An arginine projects from a helix in the middle of our site, with hydrophobic side chains and acidic residues around it. It belongs to the target, a ferritin-like diiron domain-containing protein from Opitutaceae, and our binder is a helical miniprotein of 65 residues.

Target sequence: MKNDKIIKLLKTAYSAELESVQNYLANSVWLDGIRAREVSEALAADVTDELGHAQQIAQRLKQLDACPPGSMDLERSQKNLQPSKDPTDVRHVVEGSLAAERDAVYTYREIIEVCDGVDPVTQDLAVRILADEEKHRTLFEGFLKSLDRDKAA

Starting binder sequence: DEELIRRAERLLGEPLSESEKAFILTANAFFERARGGEPISDEDRERDLRIMVIMLRRFRARAAQ

Structure prediction before any mutation:
């Protein structure tokens, strides 16, 4: 049924948002070194945004008569964003964050398409969250450019 | 890109304001970056454009409230 697919995708998105909260928080505390402060501050701010997205998705799931997954049922996929053994590896965190965002973009795009003509409320939520992901990517791409320039110098 | 704007207007069935054109160009650049710089097929380009037009319709609907 169409609701089943929408619910499945919302659960995937919910899991990804909470996984990002956990990984962003861990990395924001773990990073060291000259470039770490700016990235840590951005990650810490993103924790709040990602948690807000998770809350909105959970509320929508309940409106669709579906239970948000508890911690034992959360999907996990962010292997590229696990804290590195080297806390000065800022590039690892920037690249991992961009990879997690890429996966999130694919999920929200699918929600937008599946909801078209069927569930405008869920579609609107997905559109708003996707717009927030664009802002996050722009900031982290800037960090990556700066890191690339430093190596080329 | 003027071609992207013309295609978006064709899908929407209405002209775009200047701010809506800027949204389309920015959103297209965002989707290309999210793909990691991979070559984009005509099918992928059309899919991206449909999503952008859907987003635009949602933004217009909110502004009317």
């Amino acid at each position: 049924m169409k609701n089943d697919k929408i619910i499945k995708l919302l659960k995937t998105a919910y899991s990804a948002e909470l996984e990002s909260v956990q990984n962003y928080l861990a990395n924001s505390v773990w990073l060291d070194g000259i470039r770490a402060r700016e990235v840590s501050e951005a990650l810490a701010a993103d924790v709040t945004d990602e948690l807000g997205h998770a809350q909105q998705i959970a509320q929508r799931l309940k409106q669709l008569d579906a239970c948000p997954p508890g911690s034992m049922d959360l999907e996990r996929s962010q292997k590229n964003l696990q804290p590195s053994k080297d806390p000065t590896d800022v590039r690892h965190v920037v690249e991992g964050s961009l990879a997690a965002e890429r996966d999130a973009v694919y999920t929200y795009r699918e929600i937008i398409e599946v909801c078209d003509g069927v569930d405008p409320v869920t579609q609107d939520l997905a559109v708003r969250i996707l717009a927030d992901e664009e802002k996050h990517r722009t900031l982290f791409e800037g960090f990556l450019k700066s890191l690339d320039r430093d190596k080329a110098a | 890109d003027e071609e992207l704007i013309r295609r978006a207007e064709r899908l929407l069935g209405e002209p775009l304001s200047e701010s809506e054109k800027a949204f389309i160009l920015t959103a297209n650049a965002f989707f290309e970056r999210a793909r990691g710089g991979e070559p984009i097929s005509d099918e992928d380009r059309e899919r991206d454009l449909r999503i952008m037009v859907i987003m635009l319709r949602r933004f217009r609907a909110r502004a009317a409230q």

That arginine is the target's R109, and the binder faces the site with its second and third helices. All structures and effects on binding here are computed, and none has been tested experimentally. Each design alters the incumbent, the best binder so far, which at first is the starting sequence.

Problem. I hope you don't mind my asking, but does I54→R reduce how well the binder holds the target?

Solution. Yes, the predicted hold is reduced. The binder's I54, in the third helix, rests against the target's I112, D116 and Q123. Arginine might seem a partner for D116, but the variant has no reliable pose. A compact hydrophobic side chain probably suits I112 better.

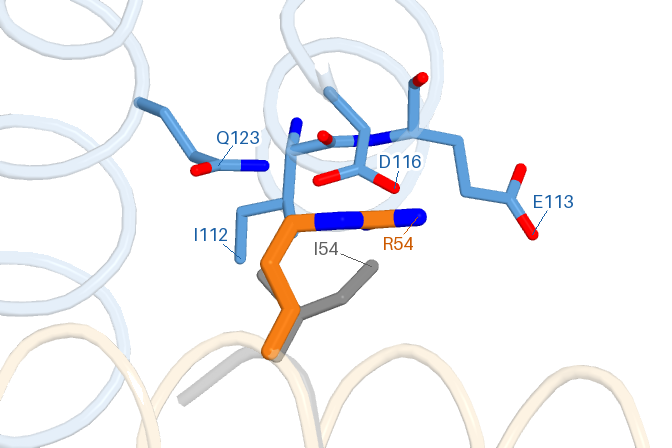
I54→R overlaid on the earlier pose near I112, D116 and Q123, with the old side chain gray, the new one orange and target residues blue. Each close-up shows one of several predicted models, with close polar atoms joined by dashes; the text goes by what most predictions agree on, which may be fewer bonds.

Problem. Would you expect R47→F to loosen the binder's hold?

Solution. Yes, it loosens in the model. Although the binder's R47 lies near the like charge of the target's R109, it forms a salt bridge with E113. Phenylalanine cannot supply that pairing, which may be why its placement is uncertain.

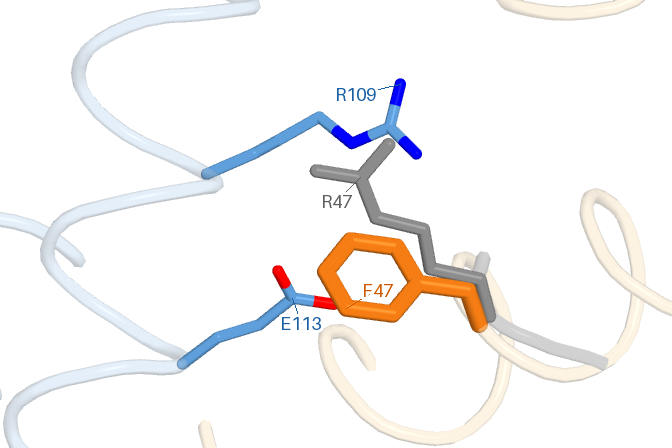
R47→F overlaid on the earlier pose, beside the target's R109 and E113.

Problem. Say whether T26→I/F30→Y/A34→Y/R47→A raises binding.

Solution. It doesn't; it lowers predicted binding, and no dependable complex emerges. In the incumbent, T26 grazes the target's E134, F30 lies against V105, E134 and R137, and A34 only brushes R102, V105, Y106 and R137. The tyrosines add bulk here while alanine removes the bridge to E113, so we cannot single out a cause.

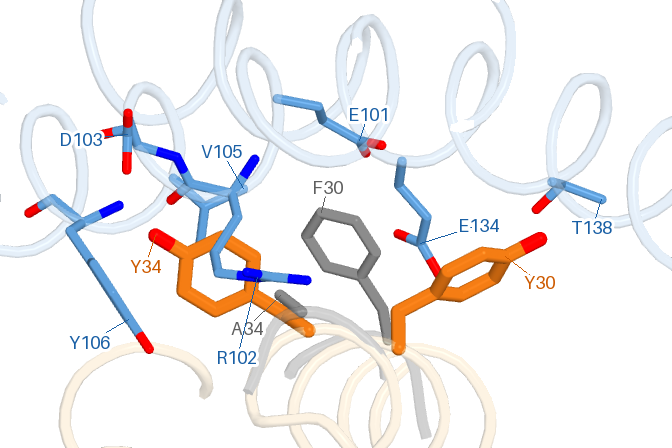
F30→Y and A34→Y overlaid on the earlier pose, among the target's R102, V105, Y106 and E134.

Problem. Is I51→R a neutral change as far as binding goes?

Solution. No, it is predicted to be detrimental. The binder's I51 nestles among the target's R109, I112 and E113. The arginine variant cannot be placed with confidence; plausibly it gives up a close hydrophobic fit and brings positive charge too near R109.

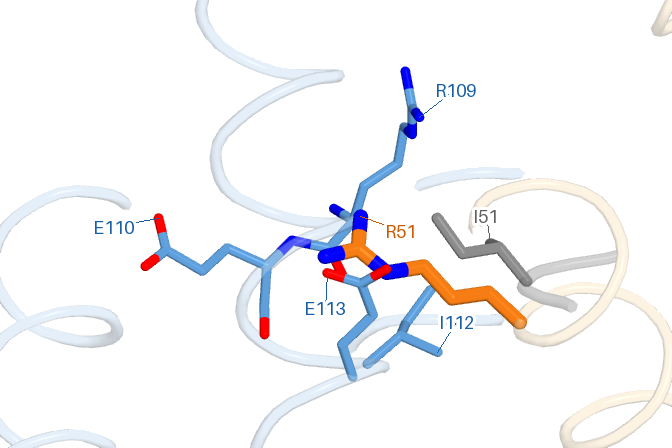
I51→R overlaid on the earlier pose, with the target's R109, I112 and E113.

Problem. Is it true, as my colleague thinks, that the D48→Q variant binds more poorly than the incumbent?

Solution. Yes, the prediction sides with your colleague. The binder's D48 makes a salt bridge to the target's R109. Glutamine is both uncharged and longer, either of which could spoil that pairing, and the binding arrangement becomes doubtful.

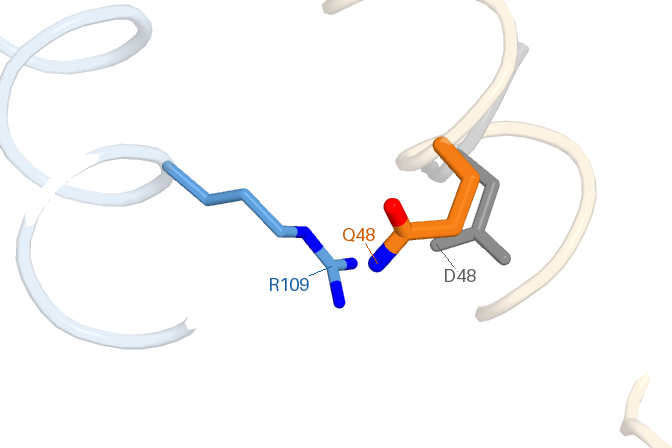
D48→Q overlaid on the earlier pose, next to the target's R109.

Problem. Does F31→H/A34→K/R35→P/G36→A reduce how well the binder holds on?

Solution. Yes, the computed hold is reduced, with no trustworthy pose. The binder's F31 leans on the target's R109 and L130, R35 sits near R109, and the loop residue G36 has no steady contact. Histidine is more polar than phenylalanine, lysine brings charge near the target's R102 and R137, and proline can distort a helix. Any of these could contribute.

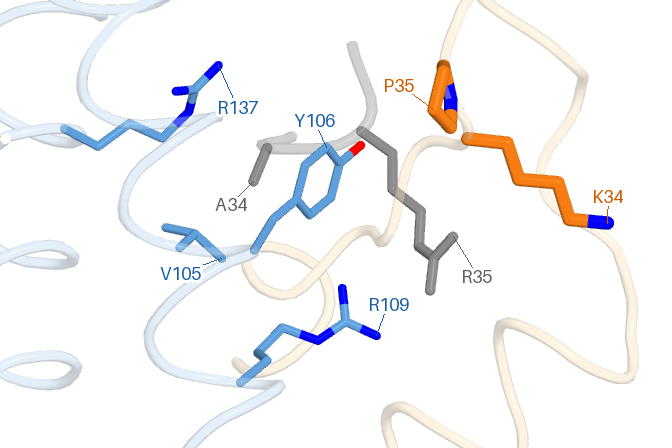
A34→K and R35→P overlaid on the earlier pose, near the target's V105, Y106, R109 and R137.

Problem. Would you expect F30→D to loosen the hold?

Solution. Yes, it is expected to loosen. The binder's F30 ring covers the target's V105 and parts of E134 and R137. The model finds no convincing fit for aspartate, which probably leaves that surface uncovered and sets a negative charge beside E134.

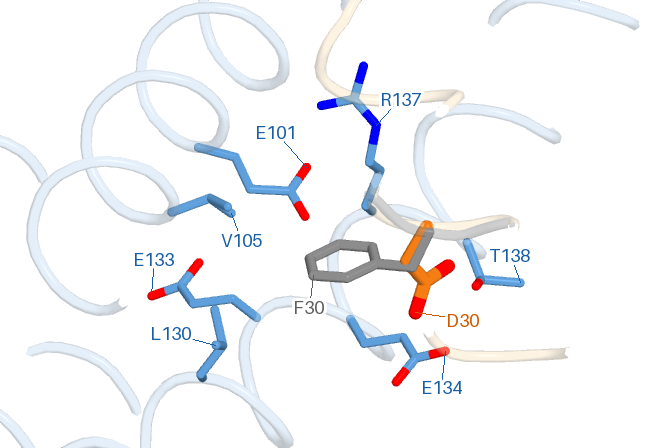
F30→D overlaid on the earlier pose, among the target's V105, E134 and R137.

Problem. Say whether D48→E raises binding.

Solution. It doesn't; modelled binding falls. Glutamate keeps the charge that pairs the binder's D48 with the target's R109, yet the pose is unreliable. Since glutamine also loses here, the short reach of aspartate seems to matter, and charge alone is not enough.

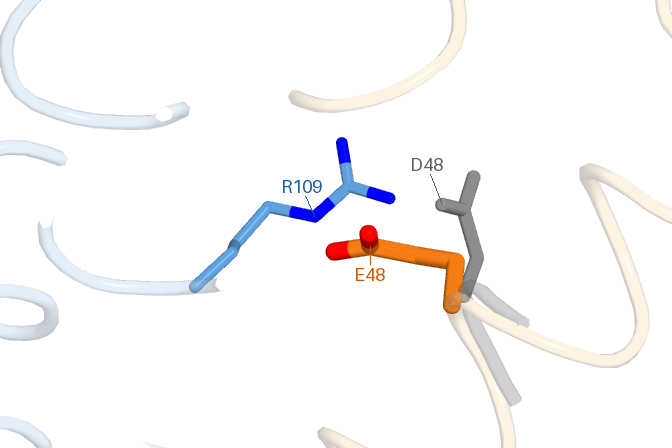
D48→E overlaid on the earlier pose, facing the target's R109.

Problem. Is R62→Y neutral for binding?

Solution. No, it is computed to be detrimental. Near the end of the third helix, the binder's R62 bridges to the target's D124 and lies along R128. Tyrosine removes the like charge beside R128 but also the salt bridge, apparently a poor trade, though its own contacts are uncertain.

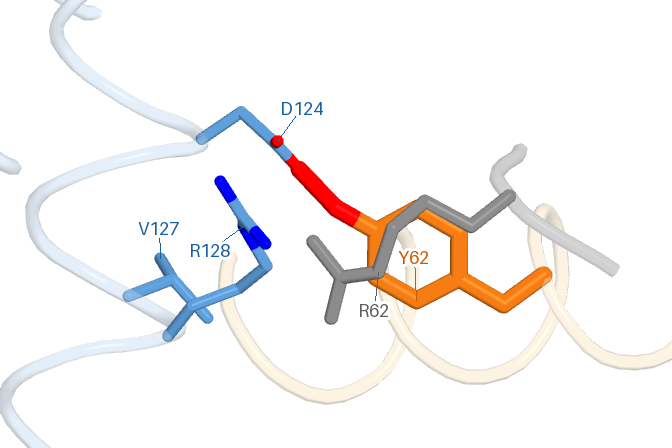
R62→Y beside the target's D124, V127 and R128.

Problem. My colleague thinks the A34→V variant binds more poorly than the incumbent. What is your opinion?

Solution. No, it is predicted to bind far more strongly. Where alanine only skims the target's R102, V105, Y106 and R137, valine settles against them, and a backbone hydrogen bond to R102 appears. Its extra methyl groups seem to fill a small hollow. This design becomes the incumbent.

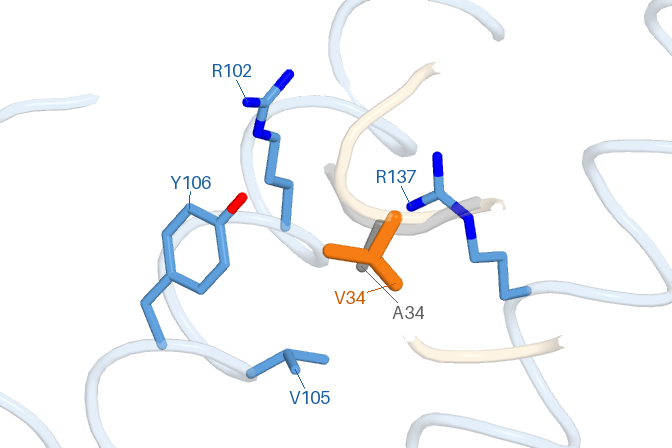
A34→V among the target's R102, V105, Y106 and R137.

Problem. May I ask whether I51→Y reduces the binder's hold?

Solution. Yes, the predicted hold is greatly reduced, and the docking is unsettled. Like arginine before it, tyrosine may fit badly into the space that the binder's isoleucine occupies among the target's R109, I112 and E113. We keep I51.

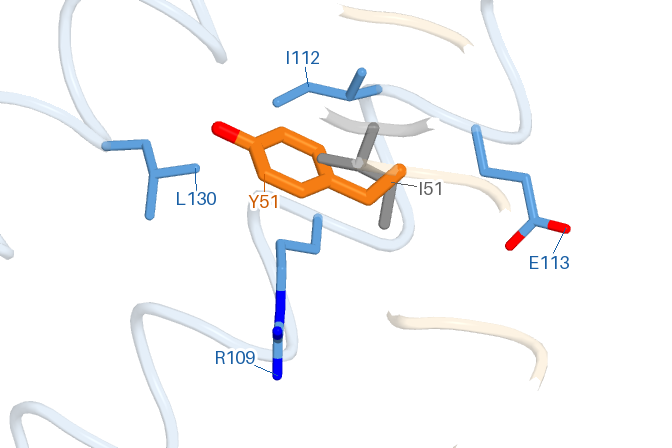
I51→Y with the target's R109, I112, E113 and L130.

Problem. Would you expect R33→A to loosen the hold?

Solution. Yes, the modelled hold loosens. The binder's R33, in the second helix, lies against the target's E141 and forms a salt bridge with it. Alanine loses both interactions, and its backbone hydrogen bond to R137 apparently does not compensate.

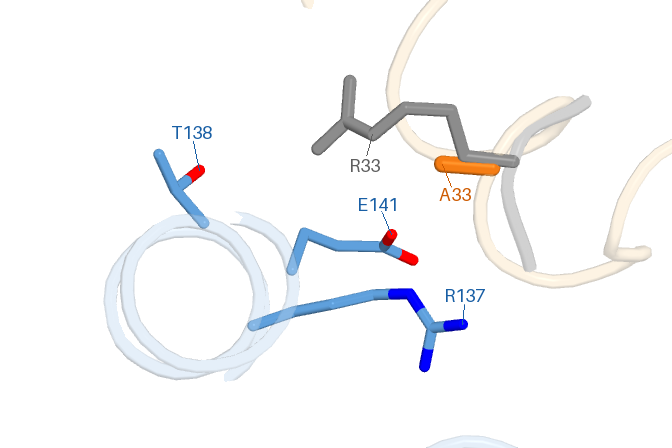
R33→A near the target's R137, T138 and E141.

Problem. Say whether R58→H raises binding.

Solution. It does, by a large predicted margin. The binder's R58 touches the target's D124 and V127 without forming a salt bridge. Histidine keeps those contacts, adds Q123, and hydrogen-bonds to Q123 and D124. The compact ring probably places its polar atoms better than the long arginine can. H58 joins V34 in the incumbent.

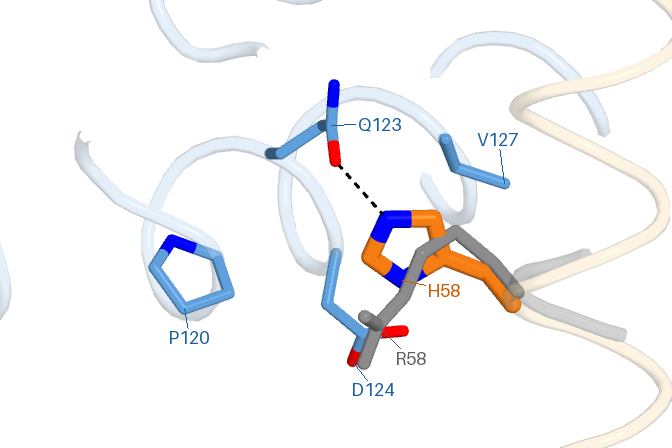
R58→H among the target's P120, Q123, D124 and V127.

Problem. Is R35→Y a neutral change?

Solution. No, the model finds it detrimental. Tyrosine replaces a like charge near the target's R109 with a hydrogen bond to it, and the binder's F31 gains contact with V105. All of that looks favorable, so the contacts do not explain the loss.

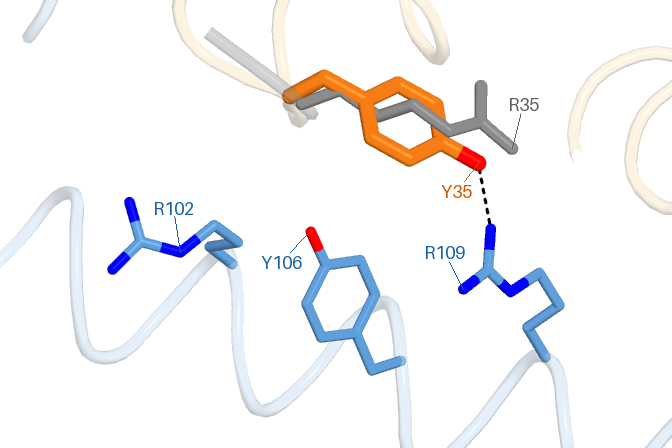
R35→Y near the target's R102, Y106 and R109.

Problem. Is my colleague correct that F30→Y/F31→W/R47→I/I51→N binds more poorly than the incumbent?

Solution. Yes, far more poorly by prediction, and without a credible pose. The binder's rings over the target's V105 and L130 both grow, the bridge to E113 is forfeited, and a polar asparagine replaces the isoleucine beside I112. Positions 47 and 51 have proved sensitive on their own, but here the blame cannot be divided.

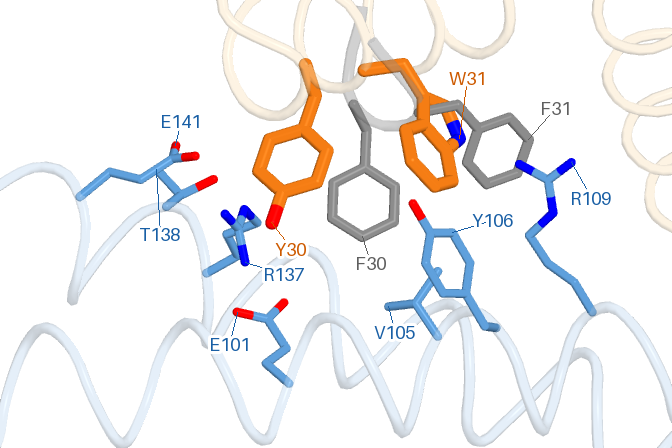
F30→Y and F31→W overlaid on the earlier pose, near the target's V105, Y106, R109 and R137.

Problem. Does T26→R/A29→G/D44→E/F59→H weaken the binder's hold?

Solution. No, the predicted hold becomes firmer. R26 makes a salt bridge with the target's E134, which threonine scarcely reaches, and E44 makes one with R109, where aspartate has no steady contact. The binder's F30 also gains L130. Position 29 stays out of contact, and H59 gives up phenylalanine's contact with V127. The new charge pairs plausibly help, though no change is isolated, and all are carried into the incumbent.

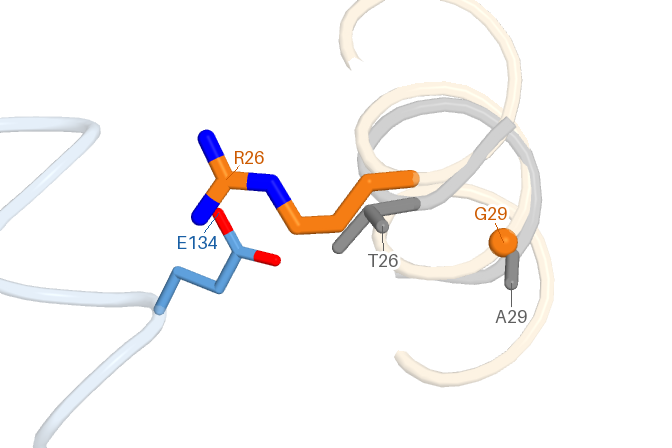
T26→R and A29→G, with the target's E134.

Problem. Would you expect F30→Y/V34→M/E38→D/I54→L to loosen the hold?

Solution. Yes, it loosens sharply in the model, leaving the pose in doubt. The binder's E38 is in a loop with no steady target contact. The other changes add a hydroxyl to the ring over the target's V105, lengthen the side chain beside Y106 and shift the branching beside I112. Close fits may be disturbed, but we cannot say which.

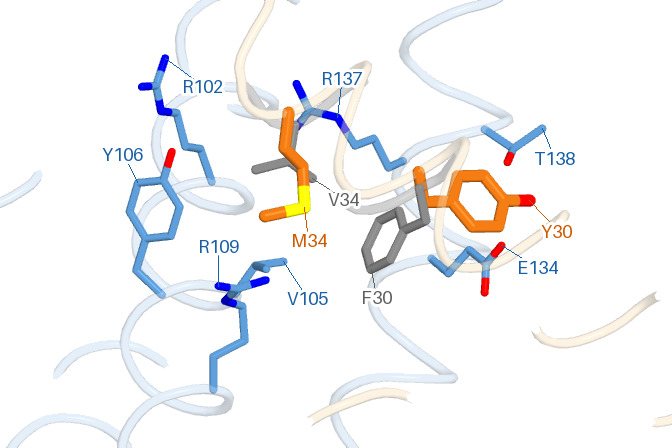
F30→Y and V34→M overlaid on the earlier pose, among the target's R102, V105, Y106 and R137.

Problem. Say whether V34→L/R35→H/R47→K/R62→Q raises binding.

Solution. It doesn't; computed binding drops steeply. L34 touches the same target residues as valine, H35 hydrogen-bonds to Y106, K47 bridges to E110 as well as E113, and the binder's R50 now pairs with E113. However, Q62 loses the bridge to D124 and hardly reaches R128, and the binder's F30 slips off L130. These losses may outweigh the gains, though the contacts alone do not account for so large a fall.

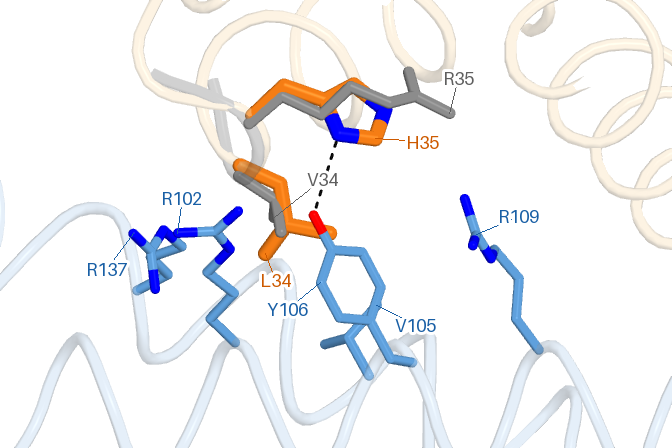
V34→L and R35→H near the target's R102, V105, Y106, R109 and R137.

The best design overall is therefore T26→R/A29→G/A34→V/D44→E/R58→H/F59→H. It has a confidently modelled interface and is predicted to bind far better than the start.

Final binder sequence: DEELIRRAERLLGEPLSESEKAFILRANGFFERVRGGEPISDEERERDLRIMVIMLRHHRARAAQ

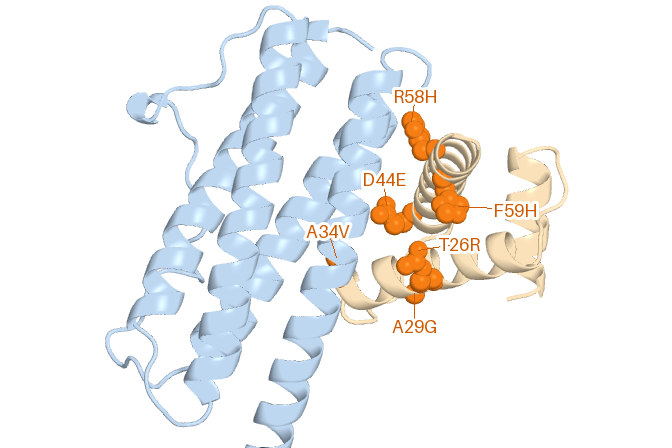
The final complex, with the target pale blue, the binder pale orange and side chains that differ from the start as orange spheres.

What, then, does this target want? The predictions favor a closely fitted hydrophobic center: the binder's F30 and F31 over the target's V105, R109 and L130, I51 and I54 against I112, and M55, which is never varied, on V127 and L130. The clearest gains come from a small branched valine at 34, beside the target's V105 and Y106, and a histidine at 58 that hydrogen-bonds to Q123 and D124.

Around that center they favor complementary charges of suitable reach. Binder arginines at 33, 47 and 62 meet the target's E141, E113 and D124, and a short aspartate at 48 meets R109. The binder's R26 and E44 add bridges to E134 and R109, though their support comes only from a combined change.

The predictions argue against charge at binder positions 30, 51 and 54, a bulky ring at 51, a longer side chain at 48, and giving up the salt bridges. Residues larger than valine at 34 appear only in losing combinations, so they call for caution. R35 is also best kept, since relieving its apparent repulsion with the target's R109 does not improve predicted binding in any variant tried.